Q: An aspartate sits on a loop of this target, beside a helical patch of aromatic and aliphatic side chains. The protein is UPF0122 protein HMPREF1983_00499 from Gemella, and the binder is a nanobody, with each chain numbered sequentially rather than by an antibody scheme.

The target is: MEIEKIIQITQLYDFYSELLSEKQKQYLNDYFFYDLSLTEISENYSISKQAVSNNIKRTVAELEQFEEKLNLIKLNNERLFLLNEIKKITDNRDILDYIYQLEKLEN

The starting binder is: QLQLVESGGGLVQAGGSLRLSCTASGSADHMGWFRQGPGKEREFVAYITWVKGNTYYADSVKGRFTISRDNAKNTLYLQMNSLKSEDTAVYYCAAIQESGPRFRAVWGKGTRVTVSS

Predicted complex (target, then binder):
Amino acid sequence: MEIEKIIQITQLYDFYSELLSEKQKQYLNDYFFYDLSLTEISENYSISKQAVSNNIKRTVAELEQFEEKLNLIKLNNERLFLLNEIKKITDNRDILDYIYQLEKLEN
Amino acid sequence: QLQLVESGGGLVQAGGSLRLSCTASGSADHMGWFRQGPGKEREFVAYITWVKGNTYYADSVKGRFTISRDNAKNTLYLQMNSLKSEDTAVYYCAAIQESGPRFRAVWGKGTRVTVSS
């Protein structure tokens, strides 16, 4: 089980889930976020446990490939870091207002 | 925005015990503990799911650490027993929060645990 990667998978899902099929999203949500077992998922969708497991593994690998190619999480982290550093060195309300607007821009 | 504040870190002798707490500013779904030792990458320690309360542990801490939560207090706990020098690290609370159709990961700032030999 890849539960130790749950934080990473959550970030990948946040950035890339709209690139997944509805079935991929359903299995991933059920397994990682709604705490259903592979058995429960397989019964709910009338397919084998192995098919559910394989779908989830492929879906996680696809999410990892999206980040490898697109770097949206990496770039977001770098942007937020820099914005936070700027907030530390200024009291200028106009600059702070622009920083807060930039922080609200989520890809 | 959900905020997480860890407490309970400190200096403890090997073989001793320590209880970490993490208070969330609101409701969180899944919660867990991670740690980062000197010169090491952040690693998984323990995790508890919100729906069924299933618990998961890294192999290095199984049998010594116990994760639990008090949903009424929005507080996550890590009971650490039989501490070893290799448990020395900054311990981070993490949470997953459902927000509309999205899930967001949130980190605390960490609490330092030092295990002396």

How do they meet?

A: Every structure and outcome here is computed, not measured. Binder T49, K52 and N54 gather around that aspartate, target D35. Binder I96 and F103 cover the helical patch, while R102 and R104 pair with target D14. Each round compares one replacement in the binder with the parent sequence, the best design so far.

Q: Is H30->W an upgrade over the parent sequence?

A: No, it's a predicted downgrade. Binder H30 hydrogen-bonds to the backbone of target F32 and F33 and rests against F33. The tryptophan variant cannot be placed reliably, but its larger ring may not fit so close to the backbone.

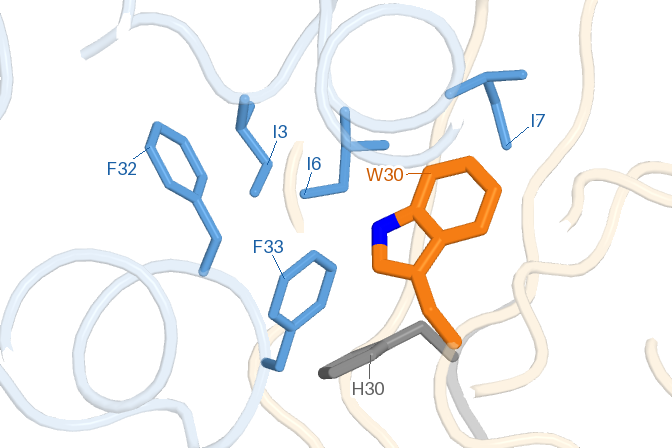
H30->W is laid onto the parent's pose near target F32 and F33, with the old side chain gray, the new one orange and target residues blue. Here and below, any dashes link polar atoms that lie close in one sampled model; the discussion ignores those that don't recur across predictions.

Q: Which way does G53->D shift affinity?

A: Downward; affinity is expected to drop. Binder G53 makes no lasting contact with the target and the variant's pose is uncertain, so contacts don't explain the loss.

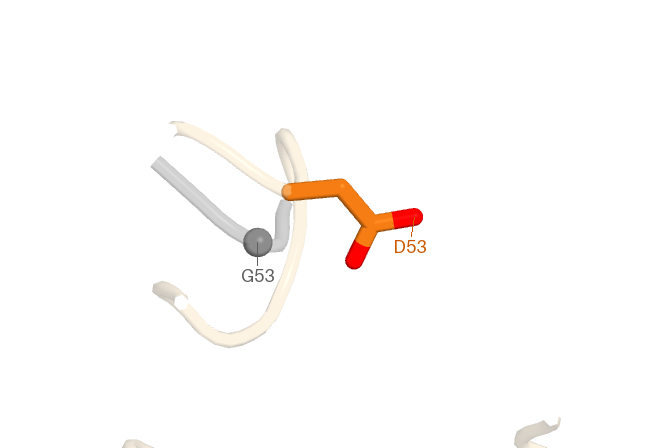
G53->D is shown with no target residue close enough to draw.

Q: Would Y56->I make binding worse or better?

A: Neither, by prediction. Binder Y56 leans on target I3, a contact that may be dispensable, though where the isoleucine would sit is unclear. Tyrosine stays.

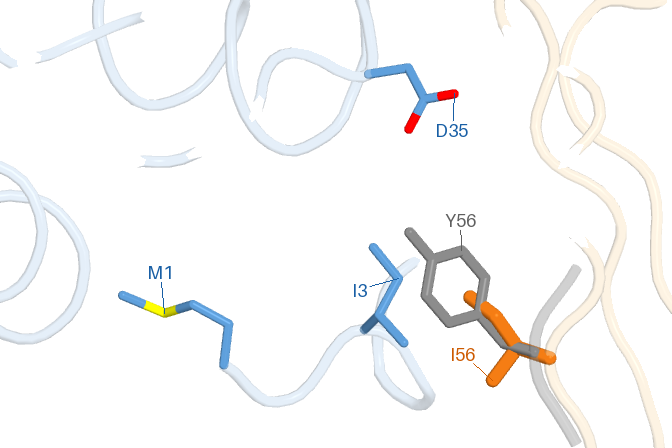
Y56->I is shown with target M1, I3 and D35.

Q: S99->R: keep or toss?

A: Either, as modelled binding is about the same. Neither side chain holds on to the target, and a new contact between binder A105 and target T10 brings no evident benefit. Serine stays.

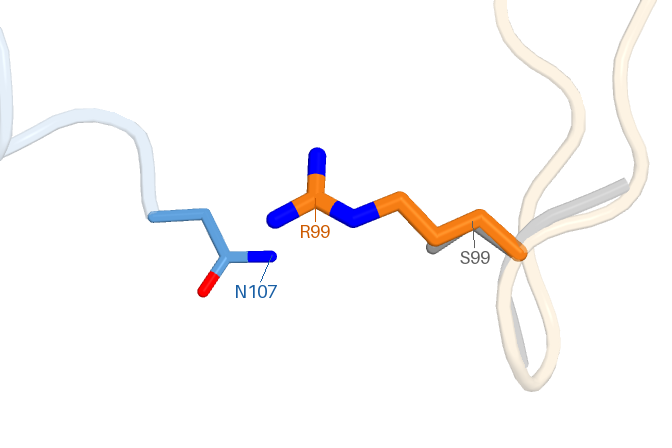
S99->R is shown with target N107.

Q: Is F103->M an upgrade?

A: No, it's a computed downgrade. Binder F103 nestles among target Y13, F33 and Y34. The methionine variant has no dependable pose, but a flexible chain plausibly suits this aromatic cluster less than a flat ring does.

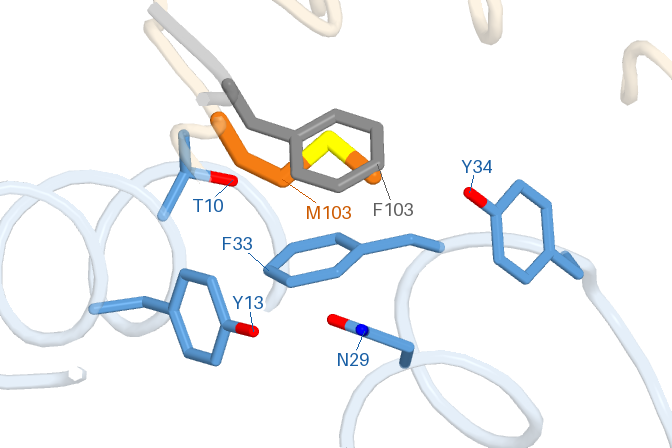
F103->M is shown with target Y13, F33 and Y34.

Q: In which direction does A105->F move affinity?

A: Sharply upward, in the prediction. Alanine only grazes target I7, T10 and Q11, whereas phenylalanine lies against I6, I7 and T10, probably burying hydrophobic helix surface that alanine cannot cover. Other contacts shift too: binder F34 and F44 reach target I3, and binder H30 loses its hydrogen bond to target F33. F105 joins the parent sequence.

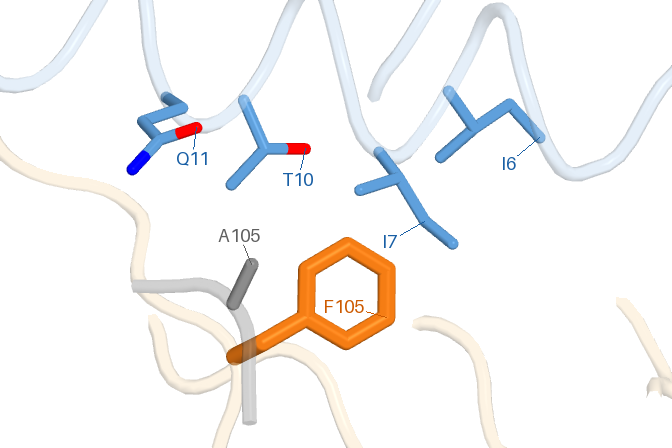
A105->F is shown with target I6, I7, T10 and Q11.

Q: Would D29->L make this a worse binder or a better one?

A: Better, as modelled. Binder D29 has no stable partner, and leucine just brushes target F33. So light a contact explains little, though a nonpolar side chain may suit this aromatic edge better than a charge. L29 is carried forward.

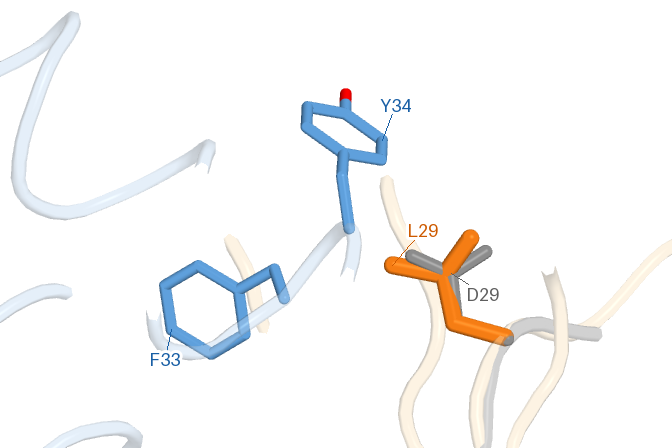
D29->L is shown with target F33 and Y34.

Q: Keep or toss I96->E?

A: Toss; predicted binding is far worse. Binder I96 sits against target F33. Glutamate preserves that contact and adds a hydrogen bond to target T10, but this probably cannot repay the cost of burying a charge in hydrophobic surroundings.

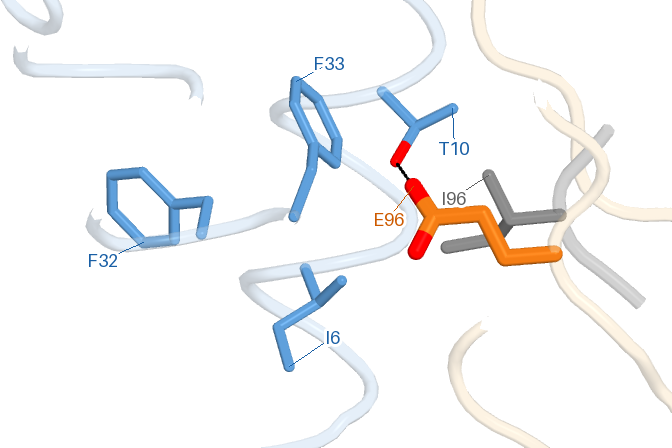
I96->E is shown with target I6, T10, F32 and F33.

Q: Does P101->G improve on the parent sequence?

A: Yes, it's a predicted upgrade, and G101 is adopted. Proline skims target Y13 and S17, glycine skims only Y13, and binder E98 loses its hydrogen bond to target Y34. These contacts don't account for the gain; removing proline's rigid ring may let the loop settle more comfortably.

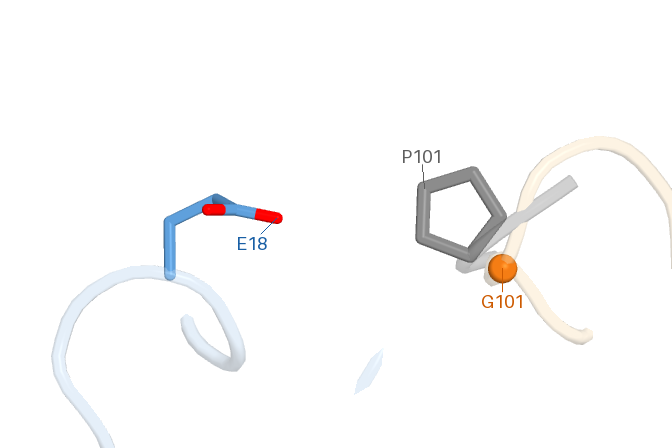
P101->G is shown with target E18.

Q: Where does V51->K send affinity?

A: Upward, by prediction, so K51 enters the parent sequence. Valine touches target D35, while lysine touches D35 and L36 and hydrogen-bonds to D35 through its own backbone. Nearby, binder L29 meets target Y34 and binder H30 meets D35. The benefit could come from losing valine as much as from gaining lysine.

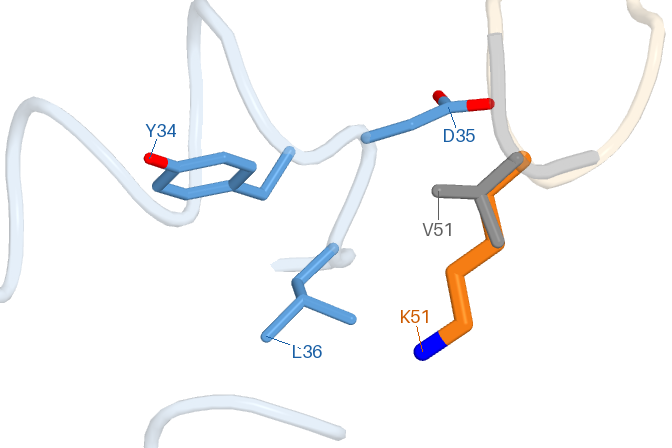
V51->K is shown with target Y34, D35 and L36.

Q: Would K51->G then bind worse or better?

A: Neither, as computed. Glycine gives up the contacts with target D35 and L36, and the backbone of binder K52 loses a hydrogen bond to D35. Lysine's contacts therefore look dispensable, and the previous round may reflect relief from valine's branched shape in this loop. K51 remains.

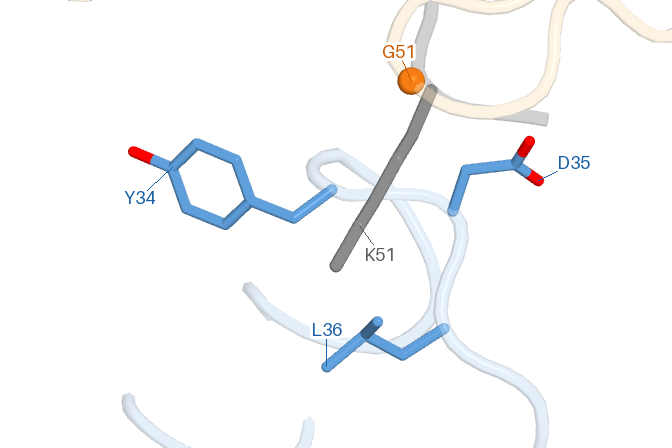
K51->G is shown with target Y34, D35 and L36.

Q: H30->N: keep or toss?

A: Toss; modelled binding worsens greatly. Binder H30 hydrogen-bonds to the backbone of target F32 and lies against D35, while asparagine hardly reaches F32 or F33. Binder K51 and K52 also lose contacts with D35. Since tryptophan fares poorly too, histidine seems to offer a particular match of size and hydrogen-bond geometry.

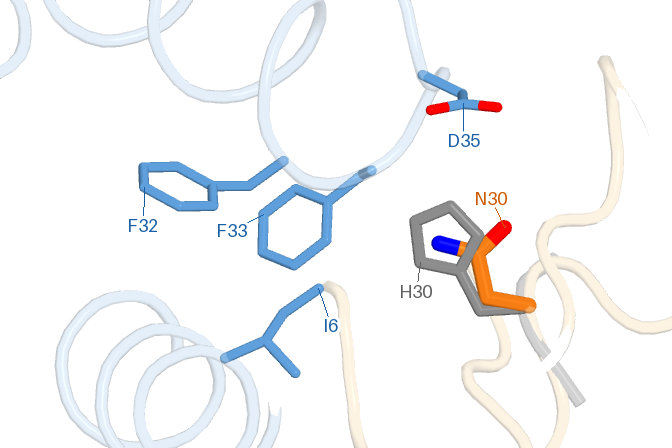
H30->N is shown with target I6, F32, F33 and D35.

Q: Is I96->Y an upgrade?

A: No, it's a large predicted downgrade. Tyrosine trades isoleucine's contact with target F33 for contacts with I6 and T10, hydrogen-bonding to T10 and the backbone of I7. Meanwhile, binder R104 loses its salt bridge to target D14, and binder F34 leaves target I3. The bulky, polar-tipped ring may disturb the fit around it.

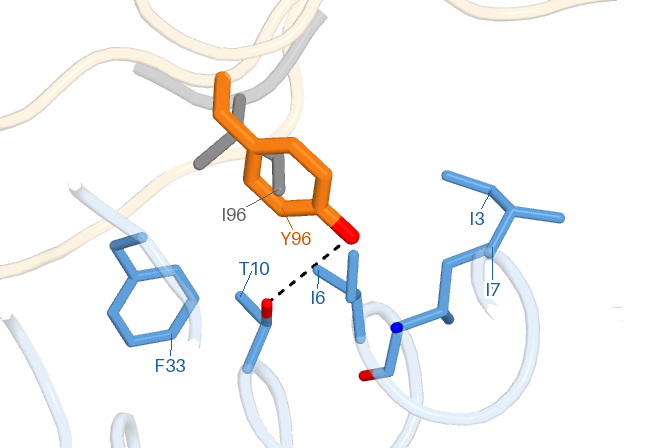
I96->Y is shown with target I6, I7, T10 and F33.

Q: Which way does G101->E shift affinity?

A: Neither way; it is expected to hold level. Where glycine only skims target Y13, glutamate forms a salt bridge with target K25, and binder E98 regains target Y34. The tie suggests that being rid of proline is what matters here. Glycine stays.

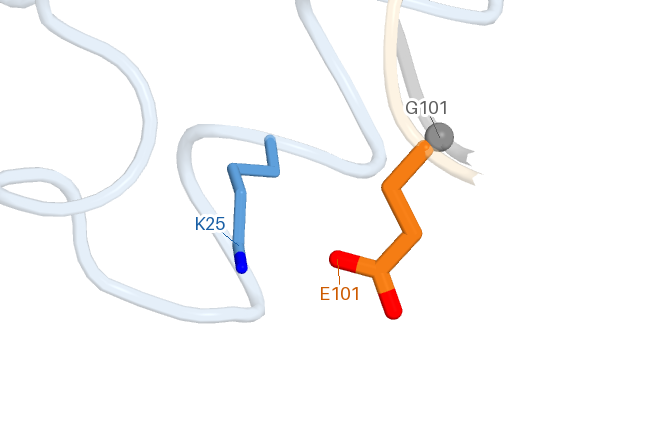
G101->E is shown with target K25.

Q: Would T49->K make binding worse or better?

A: Worse, in the prediction. Threonine's hydrogen bond to target D35 gives way to a salt bridge, and binder H30 loses its contact with D35. Despite the complementary charge, lysine may be too long for this crowded spot.

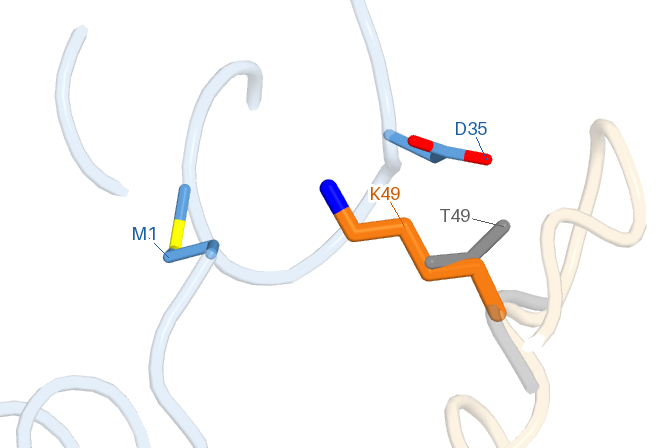
T49->K is shown with target M1 and D35.

Q: Keep or toss F103->L?

A: Toss; computed binding weakens. Binder F103 spans target Y13, N29, F33 and Y34, but leucine reaches only Y13 and F33, and binder L29 also slips off Y34. Together with the methionine result, this points to a need for a broad ring beyond simple hydrophobicity.

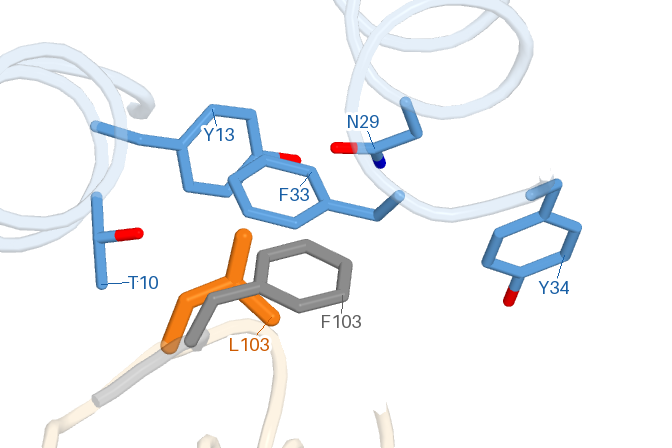
F103->L is shown with target Y13, N29, F33 and Y34.

Q: Is Y56->F an upgrade?

A: No, it's a predicted sideways move. In the current parent sequence, Y56 hydrogen-bonds to the backbone of target M1. Phenylalanine lacks the hydroxyl and merely brushes M1, so that bond at the chain's end seems to contribute little. Tyrosine remains.

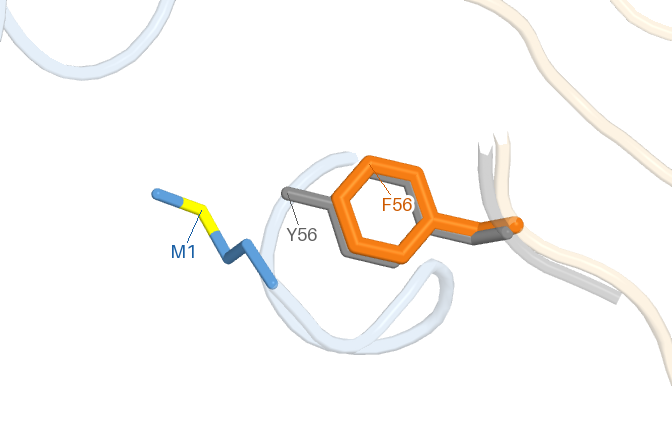
Y56->F is shown with target M1.

Q: In which direction does F105->V move affinity?

A: Neither; modelled affinity is about unchanged. Valine loses phenylalanine's contact with target I6 but still covers I7 and T10, which appears to be enough. The parent sequence retains F105.

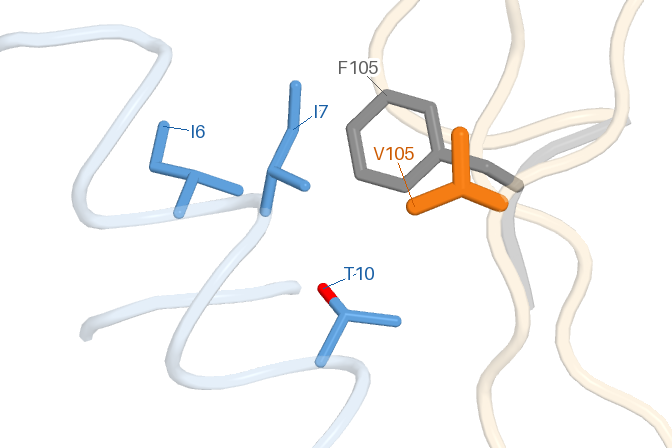
F105->V is shown with target I6, I7 and T10.

Q: Would F105->P bind worse or better?

A: Far worse, by prediction. Proline keeps the contact with target T10 but loses I6 and I7. Like alanine, it fails to cover I7, which may be the deciding feature, and it could also distort the binder's backbone.

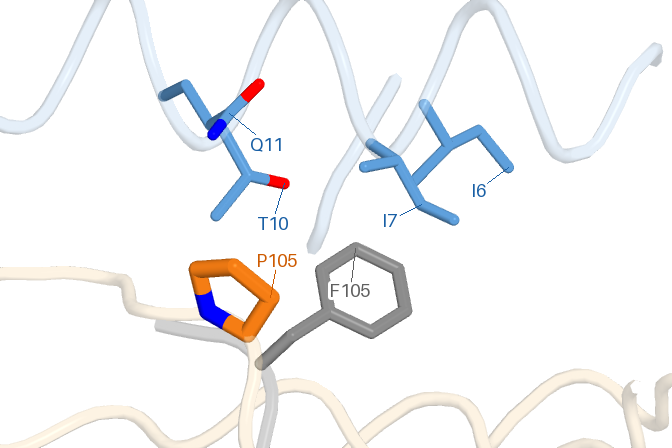
F105->P is shown with target I6, I7, T10 and Q11.

Q: Which design ranks highest overall?

A: The one combining D29->L, V51->K, P101->G and A105->F. It is predicted to bind far better than the starting binder, and its interface is modelled with confidence.

Its sequence is: QLQLVESGGGLVQAGGSLRLSCTASGSALHMGWFRQGPGKEREFVAYITWKKGNTYYADSVKGRFTISRDNAKNTLYLQMNSLKSEDTAVYYCAAIQESGGRFRFVWGKGTRVTVSS

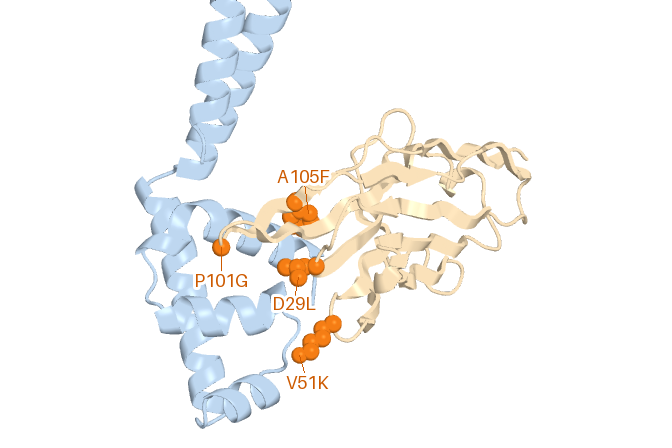
The whole complex shows the target in pale blue and the binder in pale orange, with side chains that differ from the start as orange spheres.

Q: What does this target want from a binder?

A: On the helical patch, the predictions favor well-fitted hydrophobic side chains: phenylalanine at binder 103 among target Y13, F33 and Y34, isoleucine at binder 96 against F33, and phenylalanine or valine at binder 105 over target I7 and T10. At the aromatic edge, they prefer leucine to aspartate at binder 29.

Around target D35, they favor binder H30, which also bonds to the backbone of target F32, and the short, hydrogen-bonding binder T49. The best design also keeps salt bridges from binder K52 to target E40 and from binder R102 and R104 to target D14, though no round tests these directly.

Binder positions 56 and 99 look tolerant, 51 accepts lysine or glycine, and 101 accepts glycine or glutamate. In the binder, the predictions disfavor valine at 51, aspartate at 53, proline at 101 or 105, alanine at 105, and losing the ring at 103. They also count against glutamate or tyrosine at 96 and lysine at 49, where a new hydrogen bond or salt bridge seems a poor exchange for a side chain that already fits.